The target is a phage tail protein, with this sequence: MSKNIRNLALATMSGFRHKTVDVPEWEGTTVVLREPSAEAWLRWQEIVKTGDDDTPLSVAERARRNLEADVELFIDVLCDTGMQPVFSADDREQVLAVYGPVHARLLRQSLELITDAEVIKKK

The starting binder was a nanobody (VHH): EVQLVESGGGLVQPGGSLTLSCAASGFTIMPYLMAWYRQAPGKKRELVAFILALGMKIYMDSVKGRFTISRDNAKNSVYLQMNSLRAEDTAVYYCAAMDLATKDWSWGQGTLVTVSS

Predicted complex (target, then binder):
Amino acid sequence: MSKNIRNLALATMSGFRHKTVDVPEWEGTTVVLREPSAEAWLRWQEIVKTGDDDTPLSVAERARRNLEADVELFIDVLCDTGMQPVFSADDREQVLAVYGPVHARLLRQSLELITDAEVIKKK
Amino acid sequence: EVQLVESGGGLVQPGGSLTLSCAASGFTIMPYLMAWYRQAPGKKRELVAFILALGMKIYMDSVKGRFTISRDNAKNSVYLQMNSLRAEDTAVYYCAAMDLATKDWSWGQGTLVTVSS
């Protein structure tokens, strides 16, 4: 049976860096982590800009904003072994509600595809 | 200390061009998201463009096709080539660096670009 070339060409994995990762906390499930798309970066940018630079965020508001920003990238980068996205934007609130250390680790691993992990440490 | 210093702003006629430069010190820009933002009088600061470590460039629609962001990691610098300038491009332009892990922004002091006849 011929592969569906349309699906391959339109897949979020087209031309993106990616890597395969096992997730022990999810019964050893294997996933593919992809670098974030331009669309995900634009949605992320809308969250991390403060909107009004004269109105600083409280500690709680900053933590919530940062969590929302991480979720926007996470839902974009997580794929199954068939290289299909696991989540869509419709899943944002559900993912936000459960986002924790495993999700954060996976997001960091996806971001390593576009940064030098040895260099990004901060003092 | 971490610093970003913009230069290259000035007065230019509509249709003209300018190149903005941003020199970073106190850190290596290589792993950072680097960006240009602008703030026109009476408006909120808005994104112009950003460039990721491995070269992906993202532009707002209002500047796409006219502006080009670039980075030179060896010189620890970021540039904004602005062509076909319009009066609505008048603003203070800020260079910014963002640490993707912490979401902390570092900002320059800005360089003024004025487009008027």

Every structure and outcome below came from a computer prediction, and none was measured at the bench.

## Step 1: A101Y

The first swap put a tyrosine in place of A101, a residue in the binder's CDR3 loop that made no consistent contact with the target. The variant was predicted to bind better than the start and became the parent, the design on which further swaps were made.

Y101 rested against the target's R108 and formed a hydrogen bond with T115, although the binder's Y37 lost its hydrogen bond to the target's Q45. The ring probably helped by reaching a patch that alanine was too short to use.

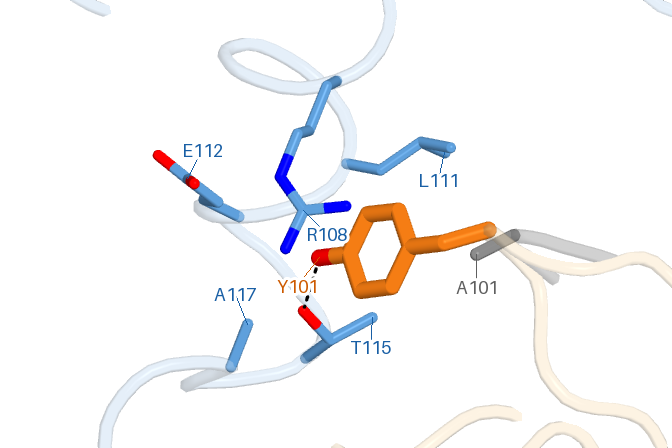
A101Y, with the old side chain in gray, the new one in orange and target residues including R108, L111 and T115 in blue. The close-ups each come from a single predicted structure, whose polar contacts are dashed; a bond that most other predictions lack is treated as absent in the text.

## Step 2: Y101Q

Next, that tyrosine, with its contacts to the target's R108 and T115, was exchanged for glutamine. The result was a poorer predicted binder, so the parent kept Y101. Glutamine still touched R108 but made no hydrogen bond to T115, suggesting that a polar tip alone could not replace the reach and rigidity of tyrosine.

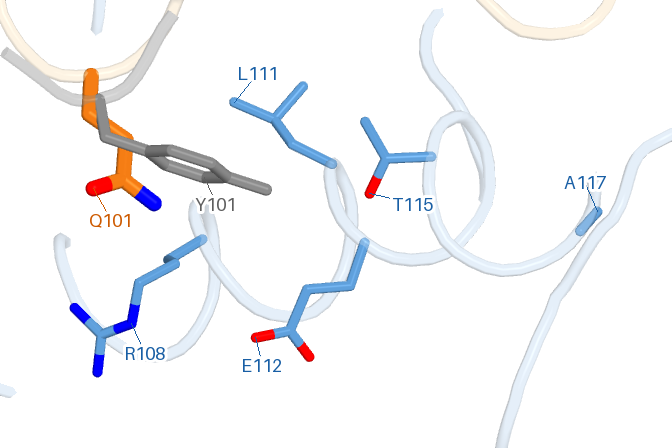
Y101Q beside the target's R108, L111 and T115.

## Step 3: Y101R

Arginine was tried at the same site, replacing the ring that bridged the target's R108 and T115. Predicted binding became far worse, and the swap was dropped. No reliable bound structure emerged, so the cause is uncertain, but a flexible, positively charged side chain may sit badly beside the positive R108.

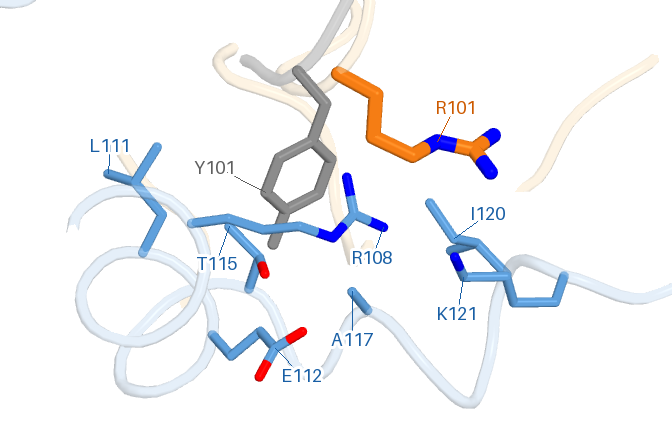
Y101R laid onto the parent's pose, near the target's R108, E112 and T115.

## Step 4: L52Y

In the binder's CDR2, L52 leaned on the target's W41. With tyrosine in its place, the design was predicted to bind far worse, and leucine stayed. The variant could not be placed on the target with confidence. One plausible reading is that the space beside W41 fits a leucine but not a large, flat ring.

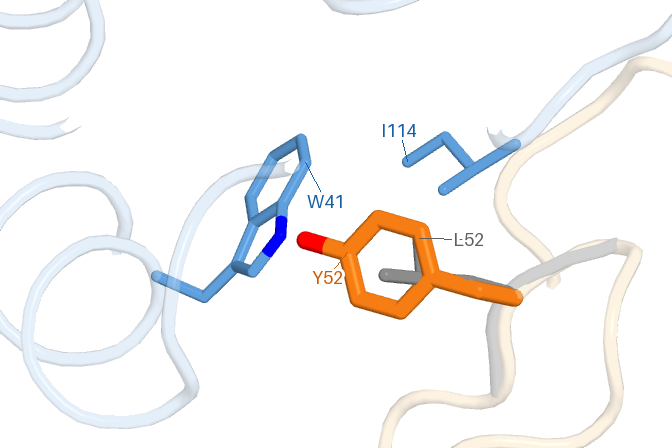
L52Y superimposed on the parent's pose, with the target's W41 and I114.

## Step 5: F50Y

This swap added a hydroxyl to F50, a CDR2 residue lying against the target's W41 and Q45. It produced a far poorer predicted binder and was not kept. The modelled complex was too uncertain to show new contacts. Burying a hydroxyl without a hydrogen-bond partner is costly, which could explain why so small a change mattered so much.

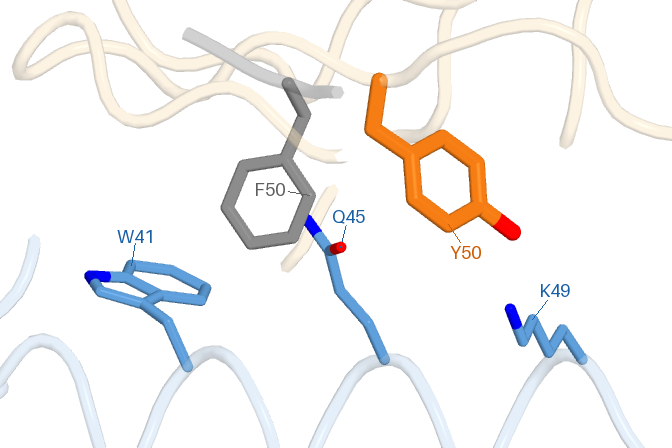
F50Y with the target's W41, Q45 and K49.

## Step 6: L100S

L100, in CDR3, also touched the target's W41, and here it was shortened to a polar serine. The variant was predicted to bind much worse than the parent, which retained its leucine. There was no dependable binding geometry to inspect, but serine would probably leave part of the tryptophan's greasy surface uncovered.

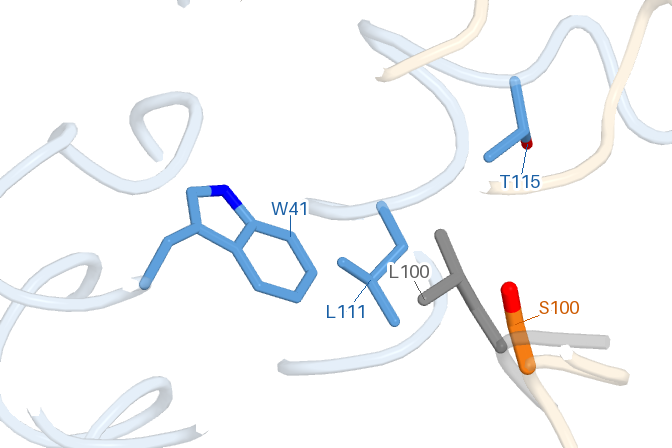
L100S laid onto the parent's pose, alongside the target's W41, L111 and T115.

## Step 7: L52W

Back in CDR2, the leucine at position 52 that met the target's W41 gave way to tryptophan. This was a far poorer predicted binder with no convincing bound arrangement, and it was set aside. Tryptophan is largely hydrophobic, so taken together with L52Y, the result points to size and shape as the likely constraint here.

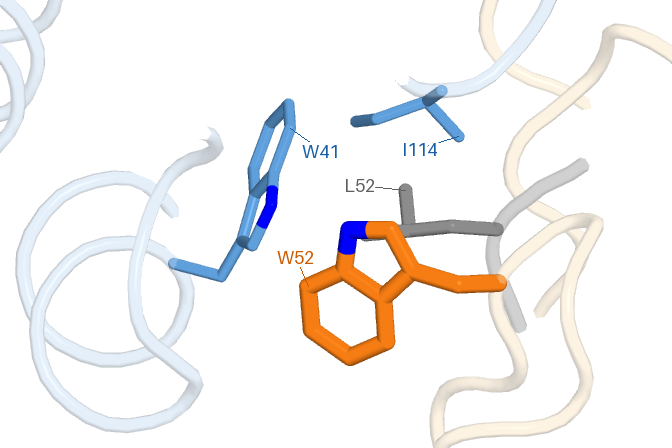
L52W next to the target's W41 and I114.

## Step 8: I58W

The binder's I58, further along CDR2, sat against A38 and L42 on a target helix. Changing it to tryptophan made predicted binding far worse, leaving the parent as it was. The prediction did not settle on a trustworthy complex. A bulky indole may have held the binder away from a helix that isoleucine could approach closely.

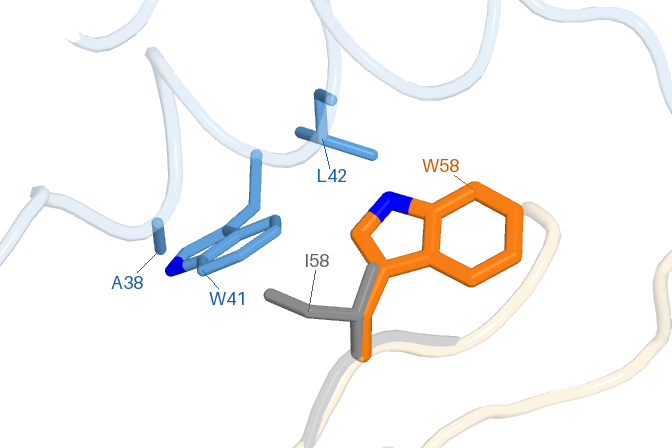
I58W superimposed on the parent's pose, with the target's A38, W41 and L42.

## Step 9: P31I

In CDR1, isoleucine replaced P31, which touched the target's T115 in the parent. The design was predicted to bind far worse, so proline remained. With the variant's position on the target unresolved, contacts cannot explain the drop. Proline restricts the backbone, and it may have been holding CDR1 in a useful shape.

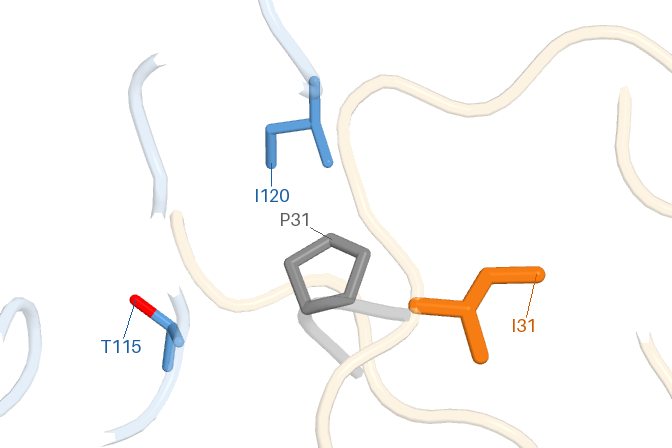
P31I laid onto the parent's pose, near the target's T115 and I120.

## Step 10: W105F

W105, in the binder's CDR3, only grazed the target's W44. Trimming it to phenylalanine gave a far better predicted binder, and A101Y/W105F became the parent.

F105 lay against the target's V48, K49 and D52. Elsewhere, the binder's L33 picked up a contact with W41, its K103 reached V48, and its framework residue Y37 regained the hydrogen bond to Q45. The binder's Y101 did lose its hydrogen bond to T115. The smaller ring seems to have found a seat that tryptophan could not, perhaps letting neighbouring residues settle closer to the target too.

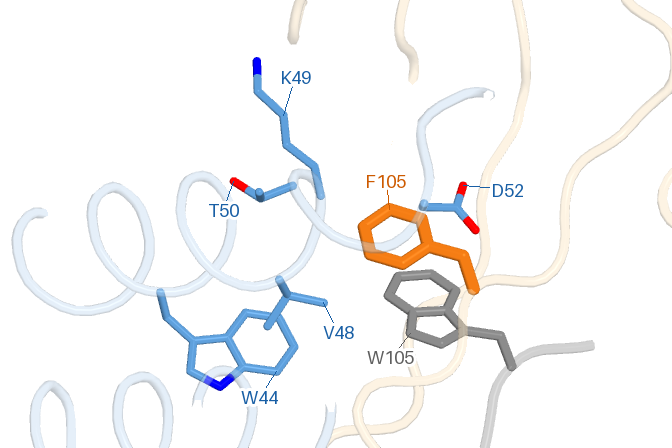
W105F among the target's W44, V48, K49 and D52.

## Step 11: M98I

The CDR3 residue M98, which contacted the target's W44, was changed to the shorter, branched isoleucine. Predicted binding was about the same, and the parent kept methionine. I98 also met W44, while the binder's K103 lost a contact with the target's A69. Either hydrophobic side chain appeared able to cover this part of the tryptophan.

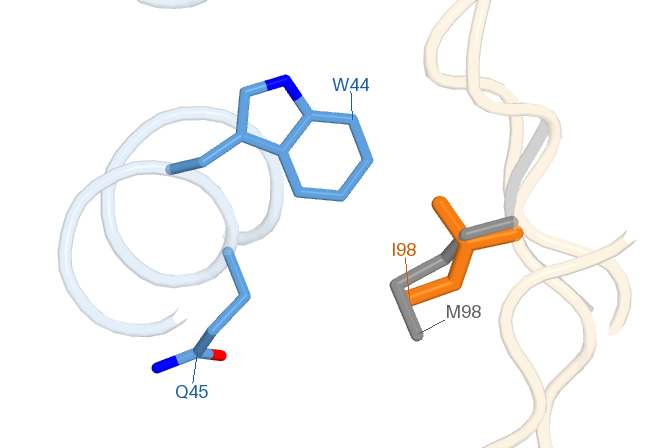
M98I beside the target's W44 and Q45.

## Step 12: L33H

L33 in CDR1 nestled against both W41 and W44 of the target. A histidine there yielded a much poorer predicted binder, which was discarded. No credible bound structure was available for it, but histidine's polar ring nitrogens are probably a poor match for a site lined by tryptophans.

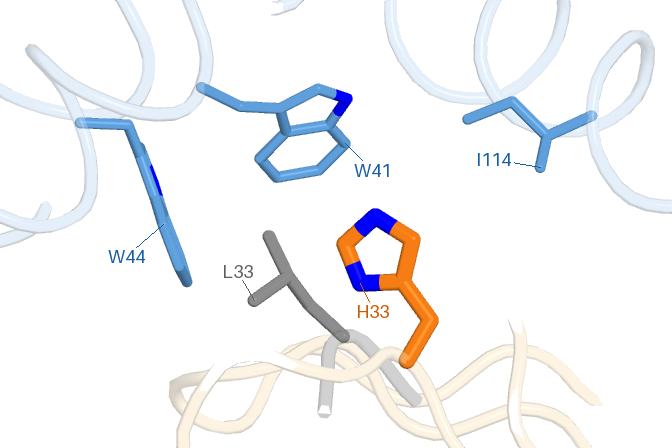
L33H with the target's W41, W44 and I114.

## Step 13: K103Y

The binder's K103, in CDR3, ran past the target's W44, V48, N66 and A69 and ended in a salt bridge with D70. When it became tyrosine, the design was predicted to bind far worse, and lysine was retained.

Y103 kept all of those neighbours, and it both touched D70 and hydrogen-bonded to it. What it lacked was a positive charge. A neutral hydrogen bond was apparently no substitute for the salt bridge, even with the surrounding contacts preserved.

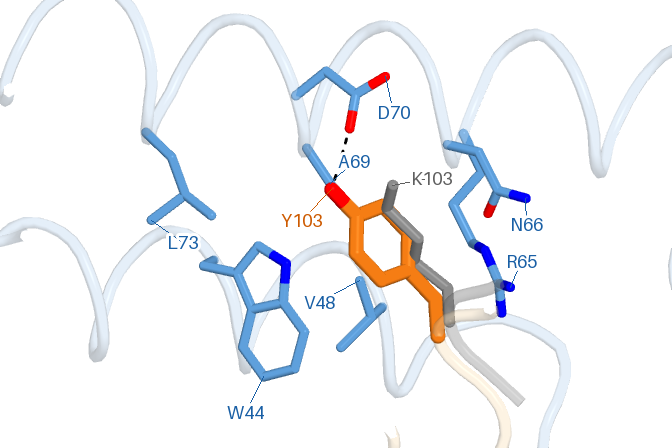
K103Y among the target's W44, V48, N66, A69 and D70.

## Step 14: A53P

A53, in CDR2, made only glancing contact with the target's I114 and I120, and this step turned it into proline. The variant was predicted to bind better, making A53P/A101Y/W105F the new parent.

P53 sat against I114. The binder's F50 and M98 gained contacts with the target's Q45, and its Y101 recovered the hydrogen bond to T115. In exchange, the binder's L47 left Q45 and its W107 lost a hydrogen bond to the target's D52. Proline may have helped by adding a little hydrophobic surface while stiffening the loop.

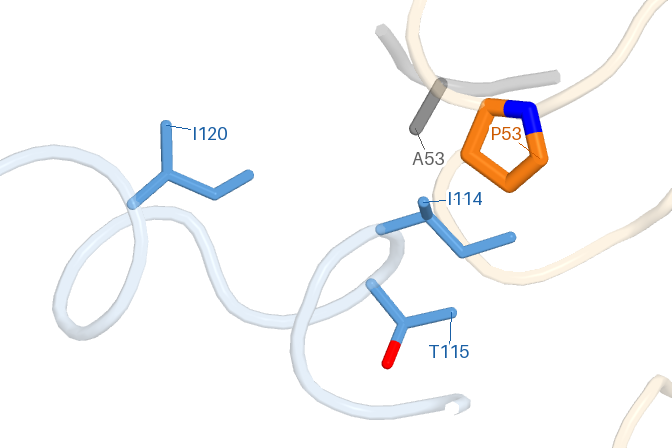
A53P near the target's I114, T115 and I120.

## Step 15: Y101L

By now the binder's Y101 touched the target's R108, L111 and T115, with a hydrogen bond to the threonine. Leucine in this position made a poorer predicted binder, so tyrosine stayed.

L101 merely brushed L111. The binder's M56 also lost touch with A38 and its M98 with Q45 and V48, though its L47 returned to Q45. Since alanine, glutamine, arginine and leucine all fell short of tyrosine, this site seems to favor a long aromatic side chain with a polar tip.

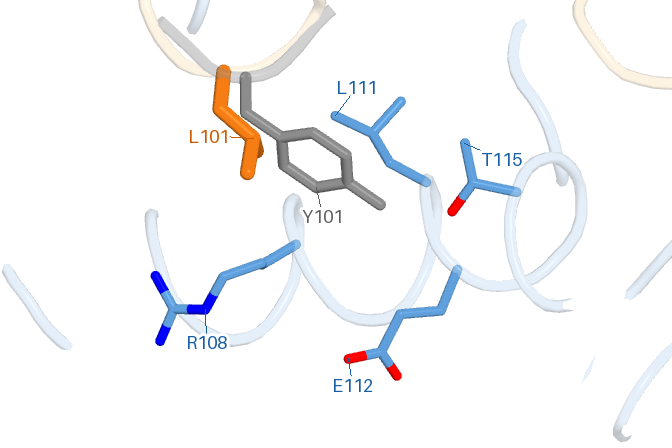
Y101L with the target's R108, L111, E112 and T115.

## Step 16: L54Y

Tyrosine was then placed at L54, a CDR2 residue in contact with the target's R17, I114 and I120. The variant was predicted to bind about as well as the parent and was not carried forward.

Y54 held on to those partners and also reached the target's E35, forming a hydrogen bond with it. An added hydrogen bond need not bring a net gain, and this one may simply have replaced bonds that both groups would otherwise make with water.

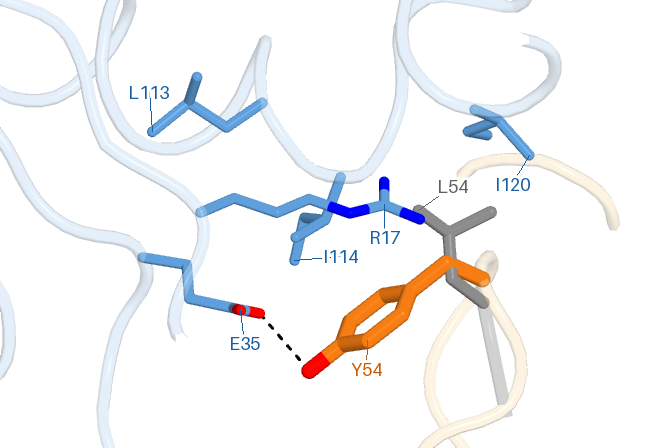
L54Y alongside the target's R17, E35, I114 and I120.

## Step 17: K103W

In the parent, the binder's K103 lay along the target's W44, V48 and N66, with a backbone hydrogen bond to R65 and the salt bridge to D70. Swapping it for tryptophan left predicted binding far worse, and the parent stood.

W103 contacted the target's W41, W44, L73 and L111 and hydrogen-bonded to D70. Other contacts shifted as well: the binder's L47 and I58 gained Q45 and W41 respectively, while its F50 lost L42 and its M98 lost Q45 and V48. As with K103Y, an aromatic ring and a neutral hydrogen bond did not appear to repay the loss of the charge pair.

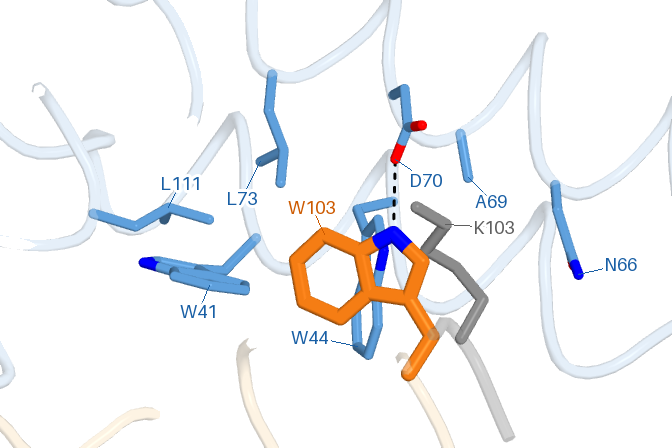
K103W among the target's W41, W44, D70, L73 and L111.

## Step 18: L100W

The CDR3 residue L100, now touching the target's W41, W44 and I114, was enlarged to tryptophan. This design was predicted to bind worse, and leucine was kept.

W100 still met W41 and W44 but traded I114 for R108 and L111. The binder's L47 and P53 gained contacts with Q45 and T115 respectively, and its W107 hydrogen-bonded to the target's D52. However, its L33 came away from W44 and its F50 from L42 and Q45. The larger ring probably made room for itself at the expense of the central packing.

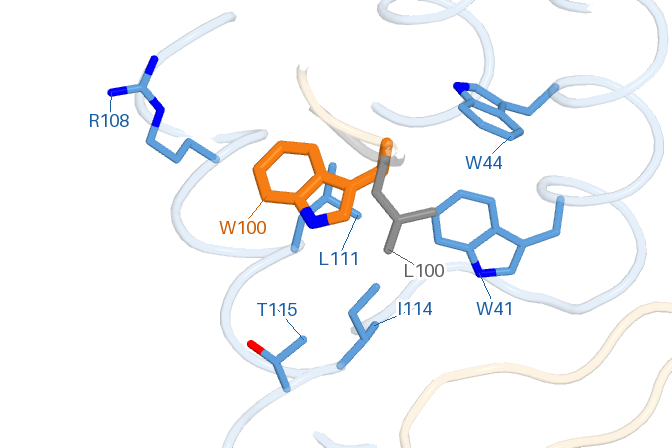
L100W with the target's W41, W44, R108, L111 and I114.

## What this target wants from a binder

The best design overall was A53P/A101Y/W105F, a far better predicted binder than the start, and its interface was modelled with confidence.

Its sequence: EVQLVESGGGLVQPGGSLTLSCAASGFTIMPYLMAWYRQAPGKKRELVAFILPLGMKIYMDSVKGRFTISRDNAKNSVYLQMNSLRAEDTAVYYCAAMDLYTKDFSWGQGTLVTVSS

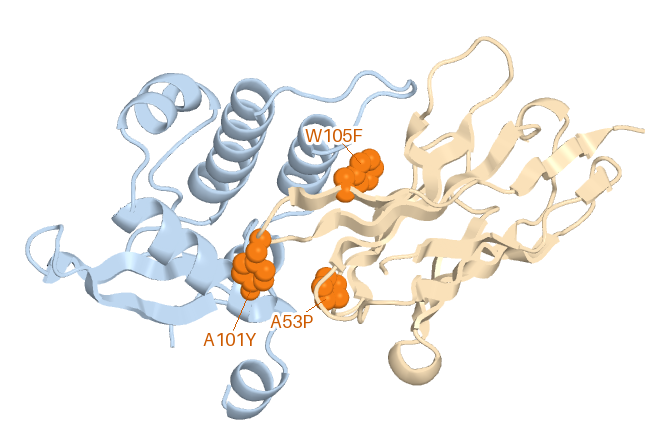
The whole final complex, with the target in pale blue, the binder in pale orange and the side chains changed by A53P/A101Y/W105F as orange spheres.

The predictions favor a closely fitted hydrophobic core around the target's W41 and W44, supplied by the binder's L33, F50, L52, M98 and L100. Beside that core, a compact I58 suits the target's A38 and L42, and phenylalanine at binder position 105 fits against V48 and K49. Proline is preferred over the alternatives tried at binder positions 31 and 53, possibly because it steadies the loops.

Among the polar contacts, the predictions favor a lysine at binder position 103 to pair with the target's D70, and a tyrosine at 101 to span R108, L111 and T115. The binder's Y37 adds a hydrogen bond to Q45, although no swap tested its worth. Positions 54 and 98 showed some latitude, accepting tyrosine and isoleucine respectively with little predicted change.

The changes to avoid, on this evidence, are added polarity in the core (L33H, F50Y, L100S), large rings where an aliphatic side chain already fits (L52Y, L52W, I58W, L100W), and giving up the tyrosine at 101 or the charge at 103. The predicted gains all came at positions that had made little or no contact with the target, while swaps at well-engaged positions were neutral at best.